# Mutating a helical minibinder against a RelE/ParE family toxin

The starting design is a 76-residue minibinder that lays its first and third helices against a type II toxin-antitoxin system RelE/ParE family toxin from Pseudomonadota. All structures and binding effects here are computational predictions, with no experimental measurements behind them.

Target: MPSSIESALFRKLEILDAAQAESDLRIPPGNRFEHLEGNLKGWCSIRVNKQYRLIFQWVDGVALNTYLDPHRY

Starting design: SAMKKKAIEVAVDYFAKRFPAISVDEIRKVVEELFDEFEKENGEEPEDEPGYLYVLMQGFRLVKKKLRKIAKKKAQ

Predicted starting complex, target first:
């Protein structure tokens, strides 16, 4: 069953909060973890759902400056 | 608004599973404070779904911190 966007958001925020290394962000694979390029070089993303992703900087084991970005997958 | 009520109740359900020693009503109060503070600072509710999600995202760690503190007091 599809979960609500809010529930999906919280699950992903828990992943960011708990992660100790970038490799942790690749699990589960549905995160679609990426290092972004172009205008967003230096930023990372993980998927929340079909409509949103979280964008953040990964610095010394911490996700910084996290924001919610509309994105179609 | 309906979007606000949904956002609050989903958050309450999420945190109630993680903090079973804290009542739903107490959790709801903590979550509602996020929106109360946003509305006080901005003079209005968020305008749309991304706005409500932004409030939840920005308040996520604060709510966890407050609920951990409450849970500690109940264990003493």
């Amino acid at each position: 069953m599809p979960s609500s966007i809010e529930s999906a958001l919280f699950r992903k925020l828990e992943i960011l909060d708990a992660a100790q290394a970038e490799s942790d962000l690749r699990i589960p694979p549905g995160n679609r973890f990426e290092h972004l390029e172009g205008n967003l070089k230096g930023w990372c993303s993980i998927r929340v759902n079909k409509q949103y992703r979280l964008i953040f900087q990964w610095v010394d084991g911490v996700a910084l400056n996290t924001y919610l970005d509309p994105h179609r997958y | 608004s309906a979007m606000k009520k949904k956002a609050i109740e989903v958050a309450v359900d999420y945190f109630a599973k993680r903090f079973p020693a804290i009542s739903v009503d107490e959790i709801r109060k903590v979550v509602e404070e996020l929106f109360d503070e946003f509305e006080k600072e901005n003079g209005e509710e968020p305008e749309d779904e991304p706005g409500y999600l932004y409030v939840l995202m920005q308040g996520f760690r604060l709510v966890k911190k407050k609920l951990r503190k409450i849970a500690k007091k109940k264990a003493q």

The site spans a target helix and the neighboring strands. On the helix, the binder's Tyr14, Leu56 and Phe60 gather around target Phe10, while its Lys6, Arg61 and Lys64 form salt bridges with the target's acidic residues Glu6, Glu14 and Asp17. Binder Leu53 and Met57 touch both helix and strands, and binder Glu49 and Pro50 meet target Tyr52.

## Tyr14→Leu

Binder Tyr14, in the first helix, lies against target Phe10 and Glu14 and hydrogen-bonds to the latter. With leucine, predicted binding is much weaker than for the starting design, which remains the current lead. No reliable pose emerges, so the importance of the lost ring and hydroxyl can only be inferred.

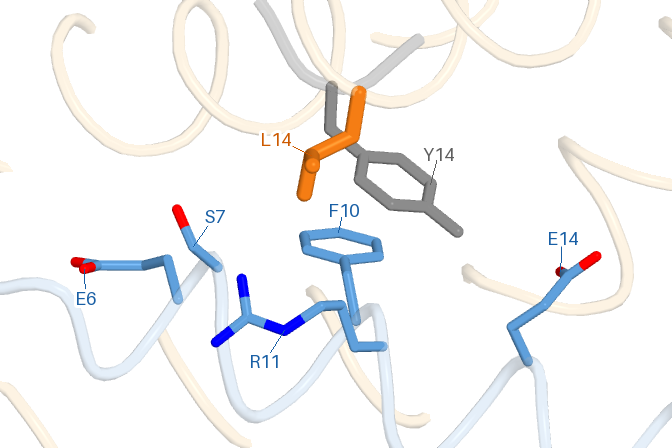
Tyr14→Leu near target Phe10 and Glu14, with the old side chain gray, the new one orange and target residues blue. Only one of the repeated predictions is pictured each time, with dashes for its possible hydrogen bonds; the text goes by what most predictions agree on, which may be fewer bonds.

## Phe60→Gln

In the third helix, binder Phe60 covers target Phe10, Leu13 and Glu14. Glutamine is expected to reduce affinity sharply. This variant cannot be placed confidently on the target, but a polar amide is plausibly a poor match for the hydrophobic patch.

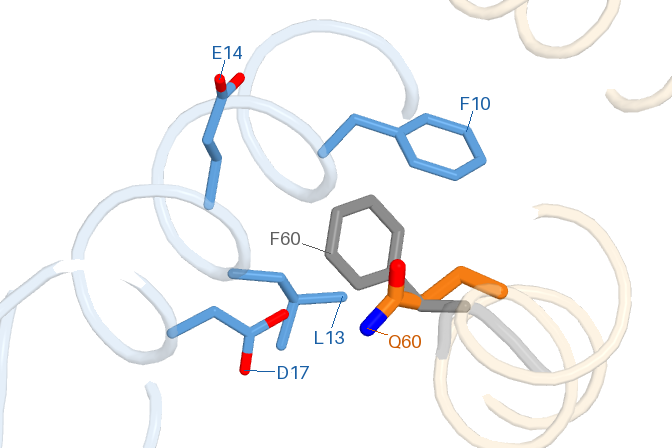
Phe60→Gln beside target Phe10, Leu13, Glu14 and Asp17.

## Phe60→Ala

Alanine removes the same ring from target Phe10, Leu13 and Glu14 without adding polarity. The mutation is predicted to destabilize the complex greatly. The methyl group only grazes Phe10 and Leu13, and binder Lys64 loses its salt bridge to Glu14, suggesting that this position needs bulk.

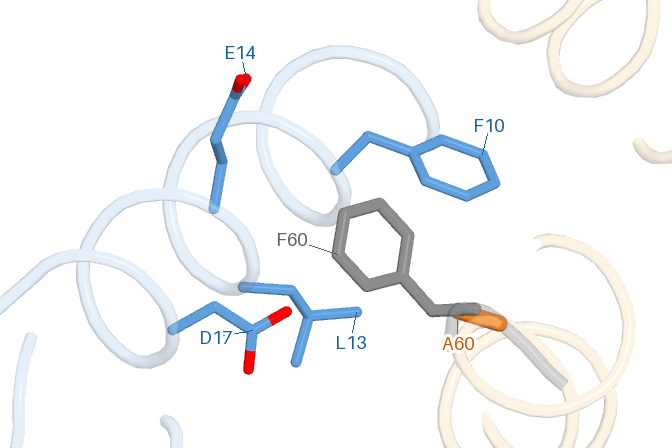
Phe60→Ala beside target Phe10, Leu13, Glu14 and Asp17.

## Met57→Ala

Binder Met57 reaches from the third helix to target Leu13, Thr66 and Tyr67. Predicted binding is weaker with alanine, so the starting design stays. Ala57 contacts target Leu9 and Leu13, and its shorter reach toward the strands may cost more than a new contact between binder Tyr54 and target Tyr67 returns.

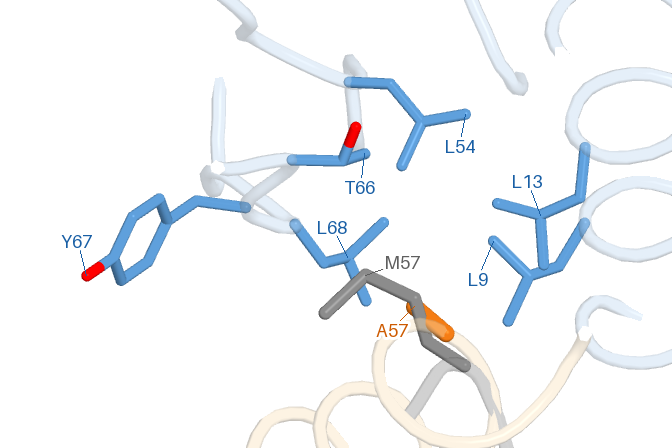
Met57→Ala among target Leu9, Leu13, Thr66 and Tyr67.

## Pro50→Tyr

Binder Pro50, early in the third helix, rests on target Tyr52. Tyrosine is expected to enhance affinity, and this variant becomes the current lead. Tyr50 keeps that contact, extends to target Leu68 and Pro70, and hydrogen-bonds to the Leu68 backbone. The benefit could come from the longer side chain or from removing proline's backbone constraint.

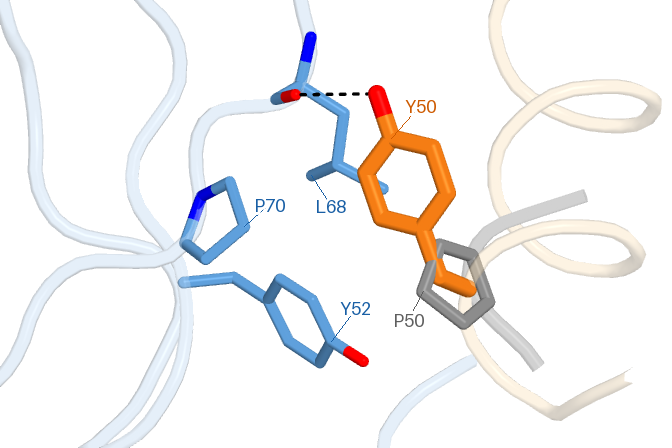
Pro50→Tyr with target Tyr52, Leu68 and Pro70.

## Ala11→Val and Met57→Ala

In the current lead, first-helix Ala11 touches target Phe10, and binder Met57 contacts target Leu13, Leu54, Thr66, Tyr67 and Leu68. Together the mutations are predicted to stabilize the complex, and both are carried forward.

Both new side chains touch the target only lightly. Binder Val10 gains contacts with target Pro2 and Phe10, while binder Phe15 leaves Phe10 and binder Glu49 loses its hydrogen bond to target Tyr52. The helices may have settled differently. Met57→Ala alone was unfavorable in the starting design, but the background has changed, so neither mutation can take the credit.

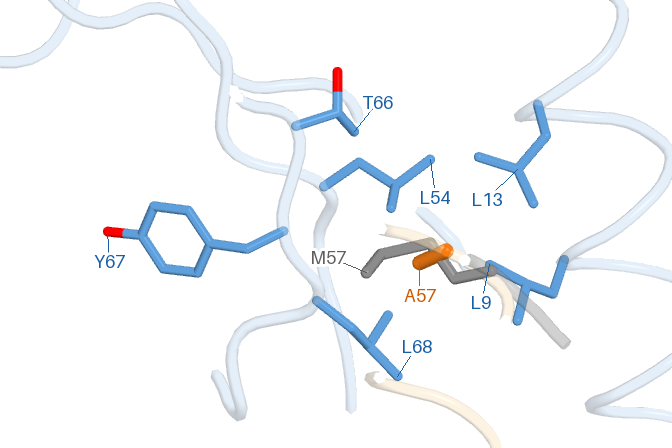
Met57→Ala among target Leu9, Leu13, Leu54, Thr66 and Leu68.

## Tyr54→Gln

Binder Tyr54, in the third helix, sits against target Tyr67 and Leu68. Predicted binding is stronger with glutamine, which joins the current lead. Gln54 keeps both contacts and adds a hydrogen bond to the Leu68 backbone. Amides suit exposed strand backbone, and this bond, with added packing by binder Leu53 and Leu56, may outweigh the salt bridge and hydrogen bonds lost by binder Arg61.

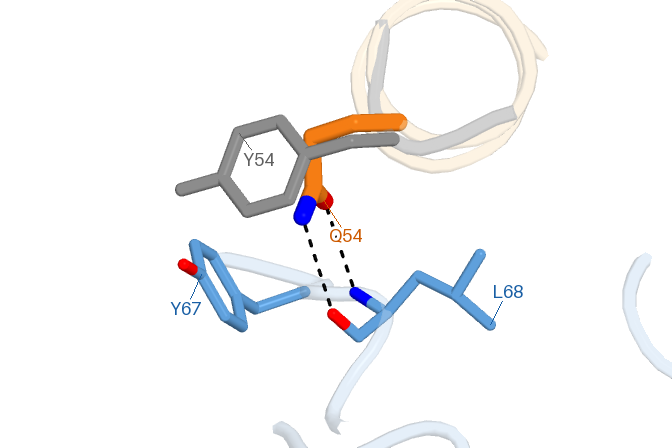
Tyr54→Gln beside target Tyr67 and Leu68.

## Glu45→Asp and Phe60→His

Binder Glu45 lies in a loop without lasting target contact, whereas Phe60 covers target Phe10, Leu13 and Glu14. A large loss of affinity is expected, and the pair is dropped. Asp45 stays off the interface. His60 touches Leu13 and hydrogen-bonds to Glu14 but gives up Phe10. Its smaller, more polar ring is the likelier cause, although neither mutation is tested alone.

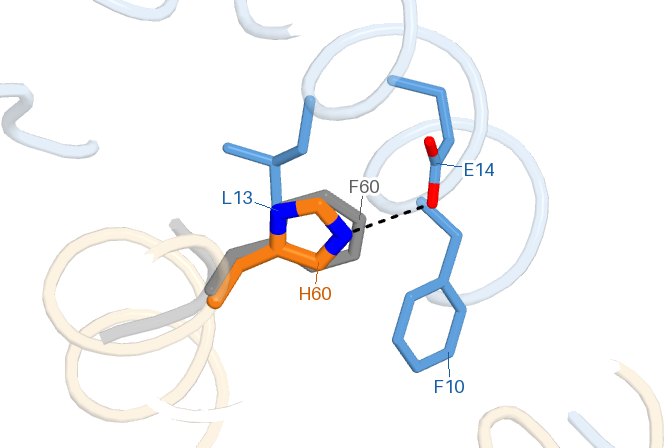
Phe60→His with target Phe10, Leu13 and Glu14.

## Lys73→Ala

Binder Lys73, near the end of the third helix, has no persistent target partner. Alanine leaves predicted binding essentially unchanged and is not adopted. It makes no lasting contact either, which probably explains the indifference.

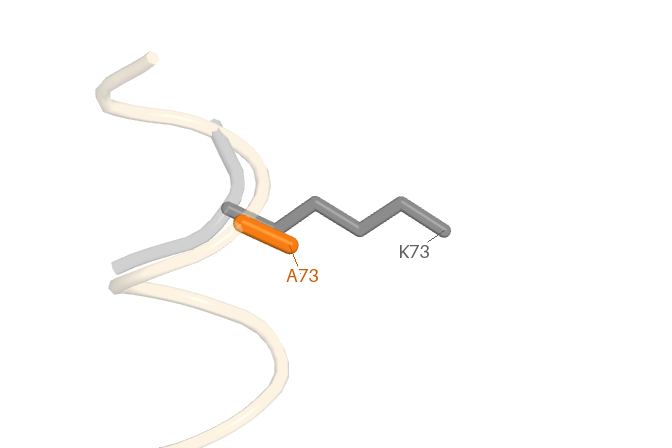
Lys73→Ala, with no target residue close enough to draw.

## Phe60→Tyr

This mutation adds a hydroxyl to the binder ring lying over target Phe10, Leu13 and Glu14. Expected affinity is about the same, and the current lead keeps phenylalanine. Tyr60 holds those contacts and reaches target Asp17, while binder Arg18 replaces Lys64 as the salt-bridge partner of Glu14. Preserving the six-membered aromatic ring appears sufficient.

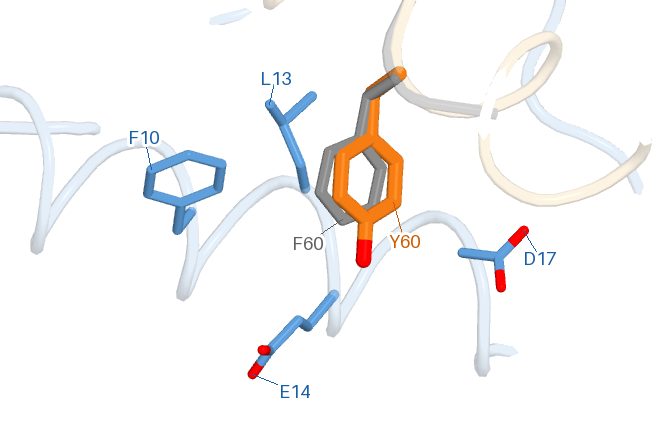
Phe60→Tyr with target Phe10, Leu13, Glu14 and Asp17.

## Asp36→Asn and Gln58→Met

Binder Asp36, in the second helix, is off the interface, and third-helix Gln58 just brushes target Thr66 and Tyr67. The complex is predicted to be about as stable as before, and neither mutation is kept. Asn36 finds no partner and Met58 only skims Thr66, so both positions seem peripheral.

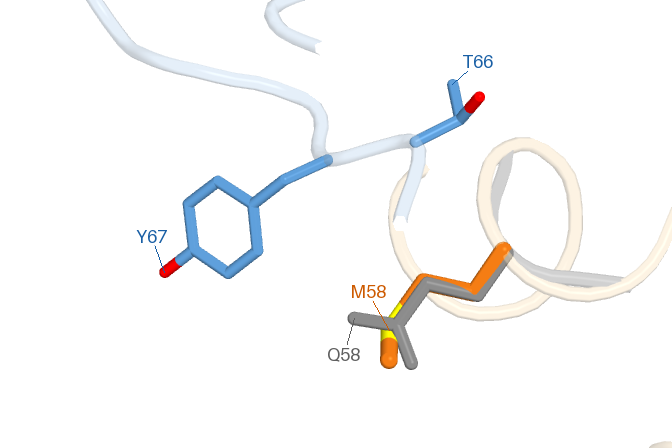
Gln58→Met near target Thr66 and Tyr67.

## Tyr14→Val

Binder Tyr14 still contacts target Phe10 and hydrogen-bonds to target Glu14. Valine makes predicted binding far weaker than for the current lead. It has no sustained target contact, and binder Leu56 parts from target Leu9 and Leu13. As with leucine, an aliphatic side chain apparently cannot replace tyrosine's reach, ring and hydroxyl.

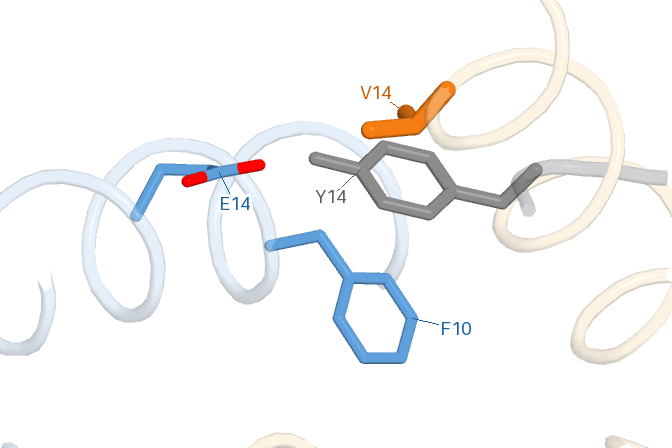
Tyr14→Val near target Phe10 and Glu14.

## Phe60→Ala in the current lead

The binder ring covering target Phe10, Leu13 and Glu14 is removed again, now in the updated background. This is expected to reduce affinity severely. Ala60 retains only Phe10, and binder Tyr14 and Leu56 also lose contacts, suggesting that the ring supports the surrounding cluster.

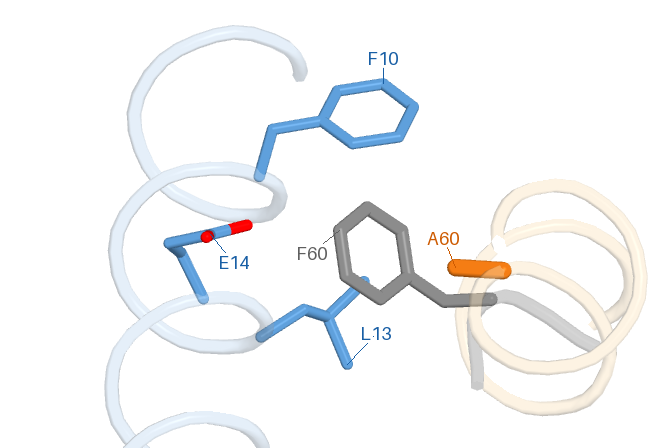
Phe60→Ala with target Phe10, Leu13 and Glu14.

## Tyr50→Glu

Binder Tyr50 spans target Tyr52, Leu68 and Pro70 and hydrogen-bonds to the Leu68 backbone. Predicted binding hardly changes with glutamate, so tyrosine stays. Glu50 contacts only Tyr52 but hydrogen-bonds to it, which may offset the lost packing.

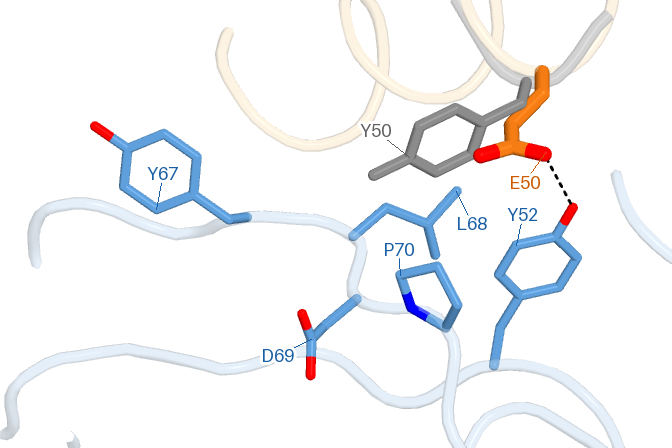
Tyr50→Glu near target Tyr52, Leu68 and Pro70.

## Tyr50→Phe

Phenylalanine removes the hydroxyl linking binder Tyr50 to the backbone of target Leu68. Expected affinity is similar, and the current lead stands. Phe50 still lies against target Tyr52, Leu68 and Pro70, so that hydrogen bond appears dispensable.

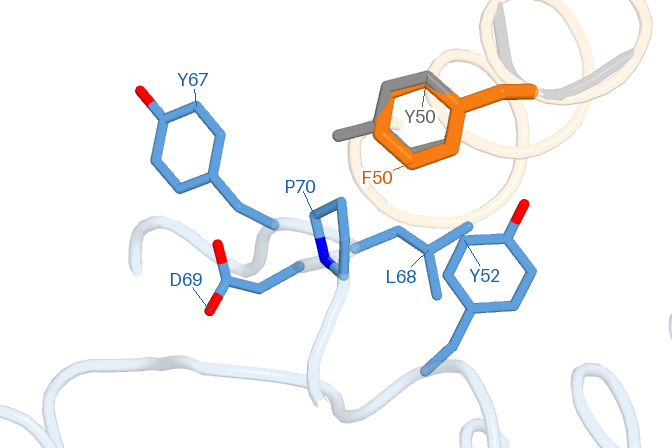
Tyr50→Phe near target Tyr52, Leu68 and Pro70.

## Leu53→Val

Binder Leu53, in the third helix, nestles among target Ile5, Glu6, Leu9 and Leu68. Valine is predicted to destabilize the complex substantially and is not kept. It retains Leu68 and picks up target Met1 but loses the target helix. A shorter, beta-branched side chain probably cannot bridge helix and strand, and it is also less favorable within a helix.

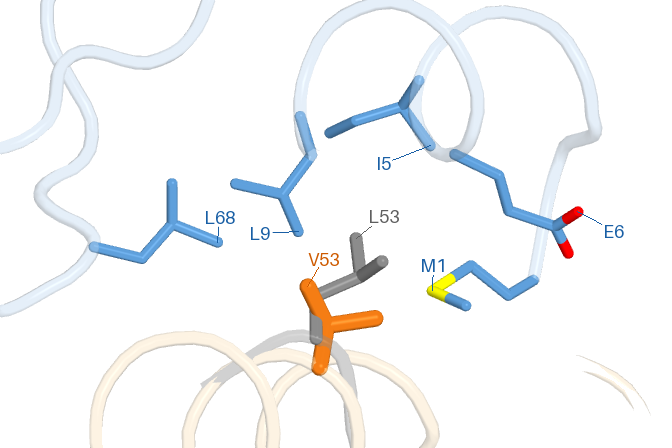
Leu53→Val among target Met1, Ile5, Glu6, Leu9 and Leu68.

## Ala11→Val, Pro50→Tyr, Tyr54→Gln and Met57→Ala together

The best design overall carries these four mutations. Its interface is modelled with confidence, and its predicted binding is much stronger than the starting design's.

Final design: SAMKKKAIEVVVDYFAKRFPAISVDEIRKVVEELFDEFEKENGEEPEDEYGYLQVLAQGFRLVKKKLRKIAKKKAQ

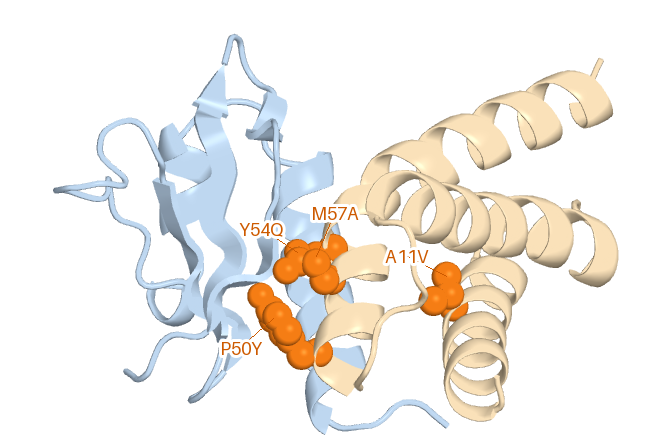
The final complex, with the target pale blue, the binder pale orange and side chains that differ from the start as orange spheres.

## What this target wants from a binder

The predictions favor aromatic cover over target Phe10, Leu13 and Glu14, supplied by tyrosine at binder position 14 and phenylalanine or tyrosine at 60, with binder Val10 and Leu56 alongside. Toward the strands, they favor leucine at binder position 53 and glutamine at 54, which bonds to the backbone of target Leu68. Binder position 50 accepts tyrosine, phenylalanine or glutamate, while alanine at 57 is supported only together with Val11 in the later background. Binder Lys64 and Arg68 complement target Glu14 and Asp17, although neither was mutated.

The changes to avoid are shorter aliphatic residues at binder position 14, small or polar replacements for the six-membered ring at 60, and valine at 53. Those tried at peripheral positions 36, 58 and 73 offer no predicted gain.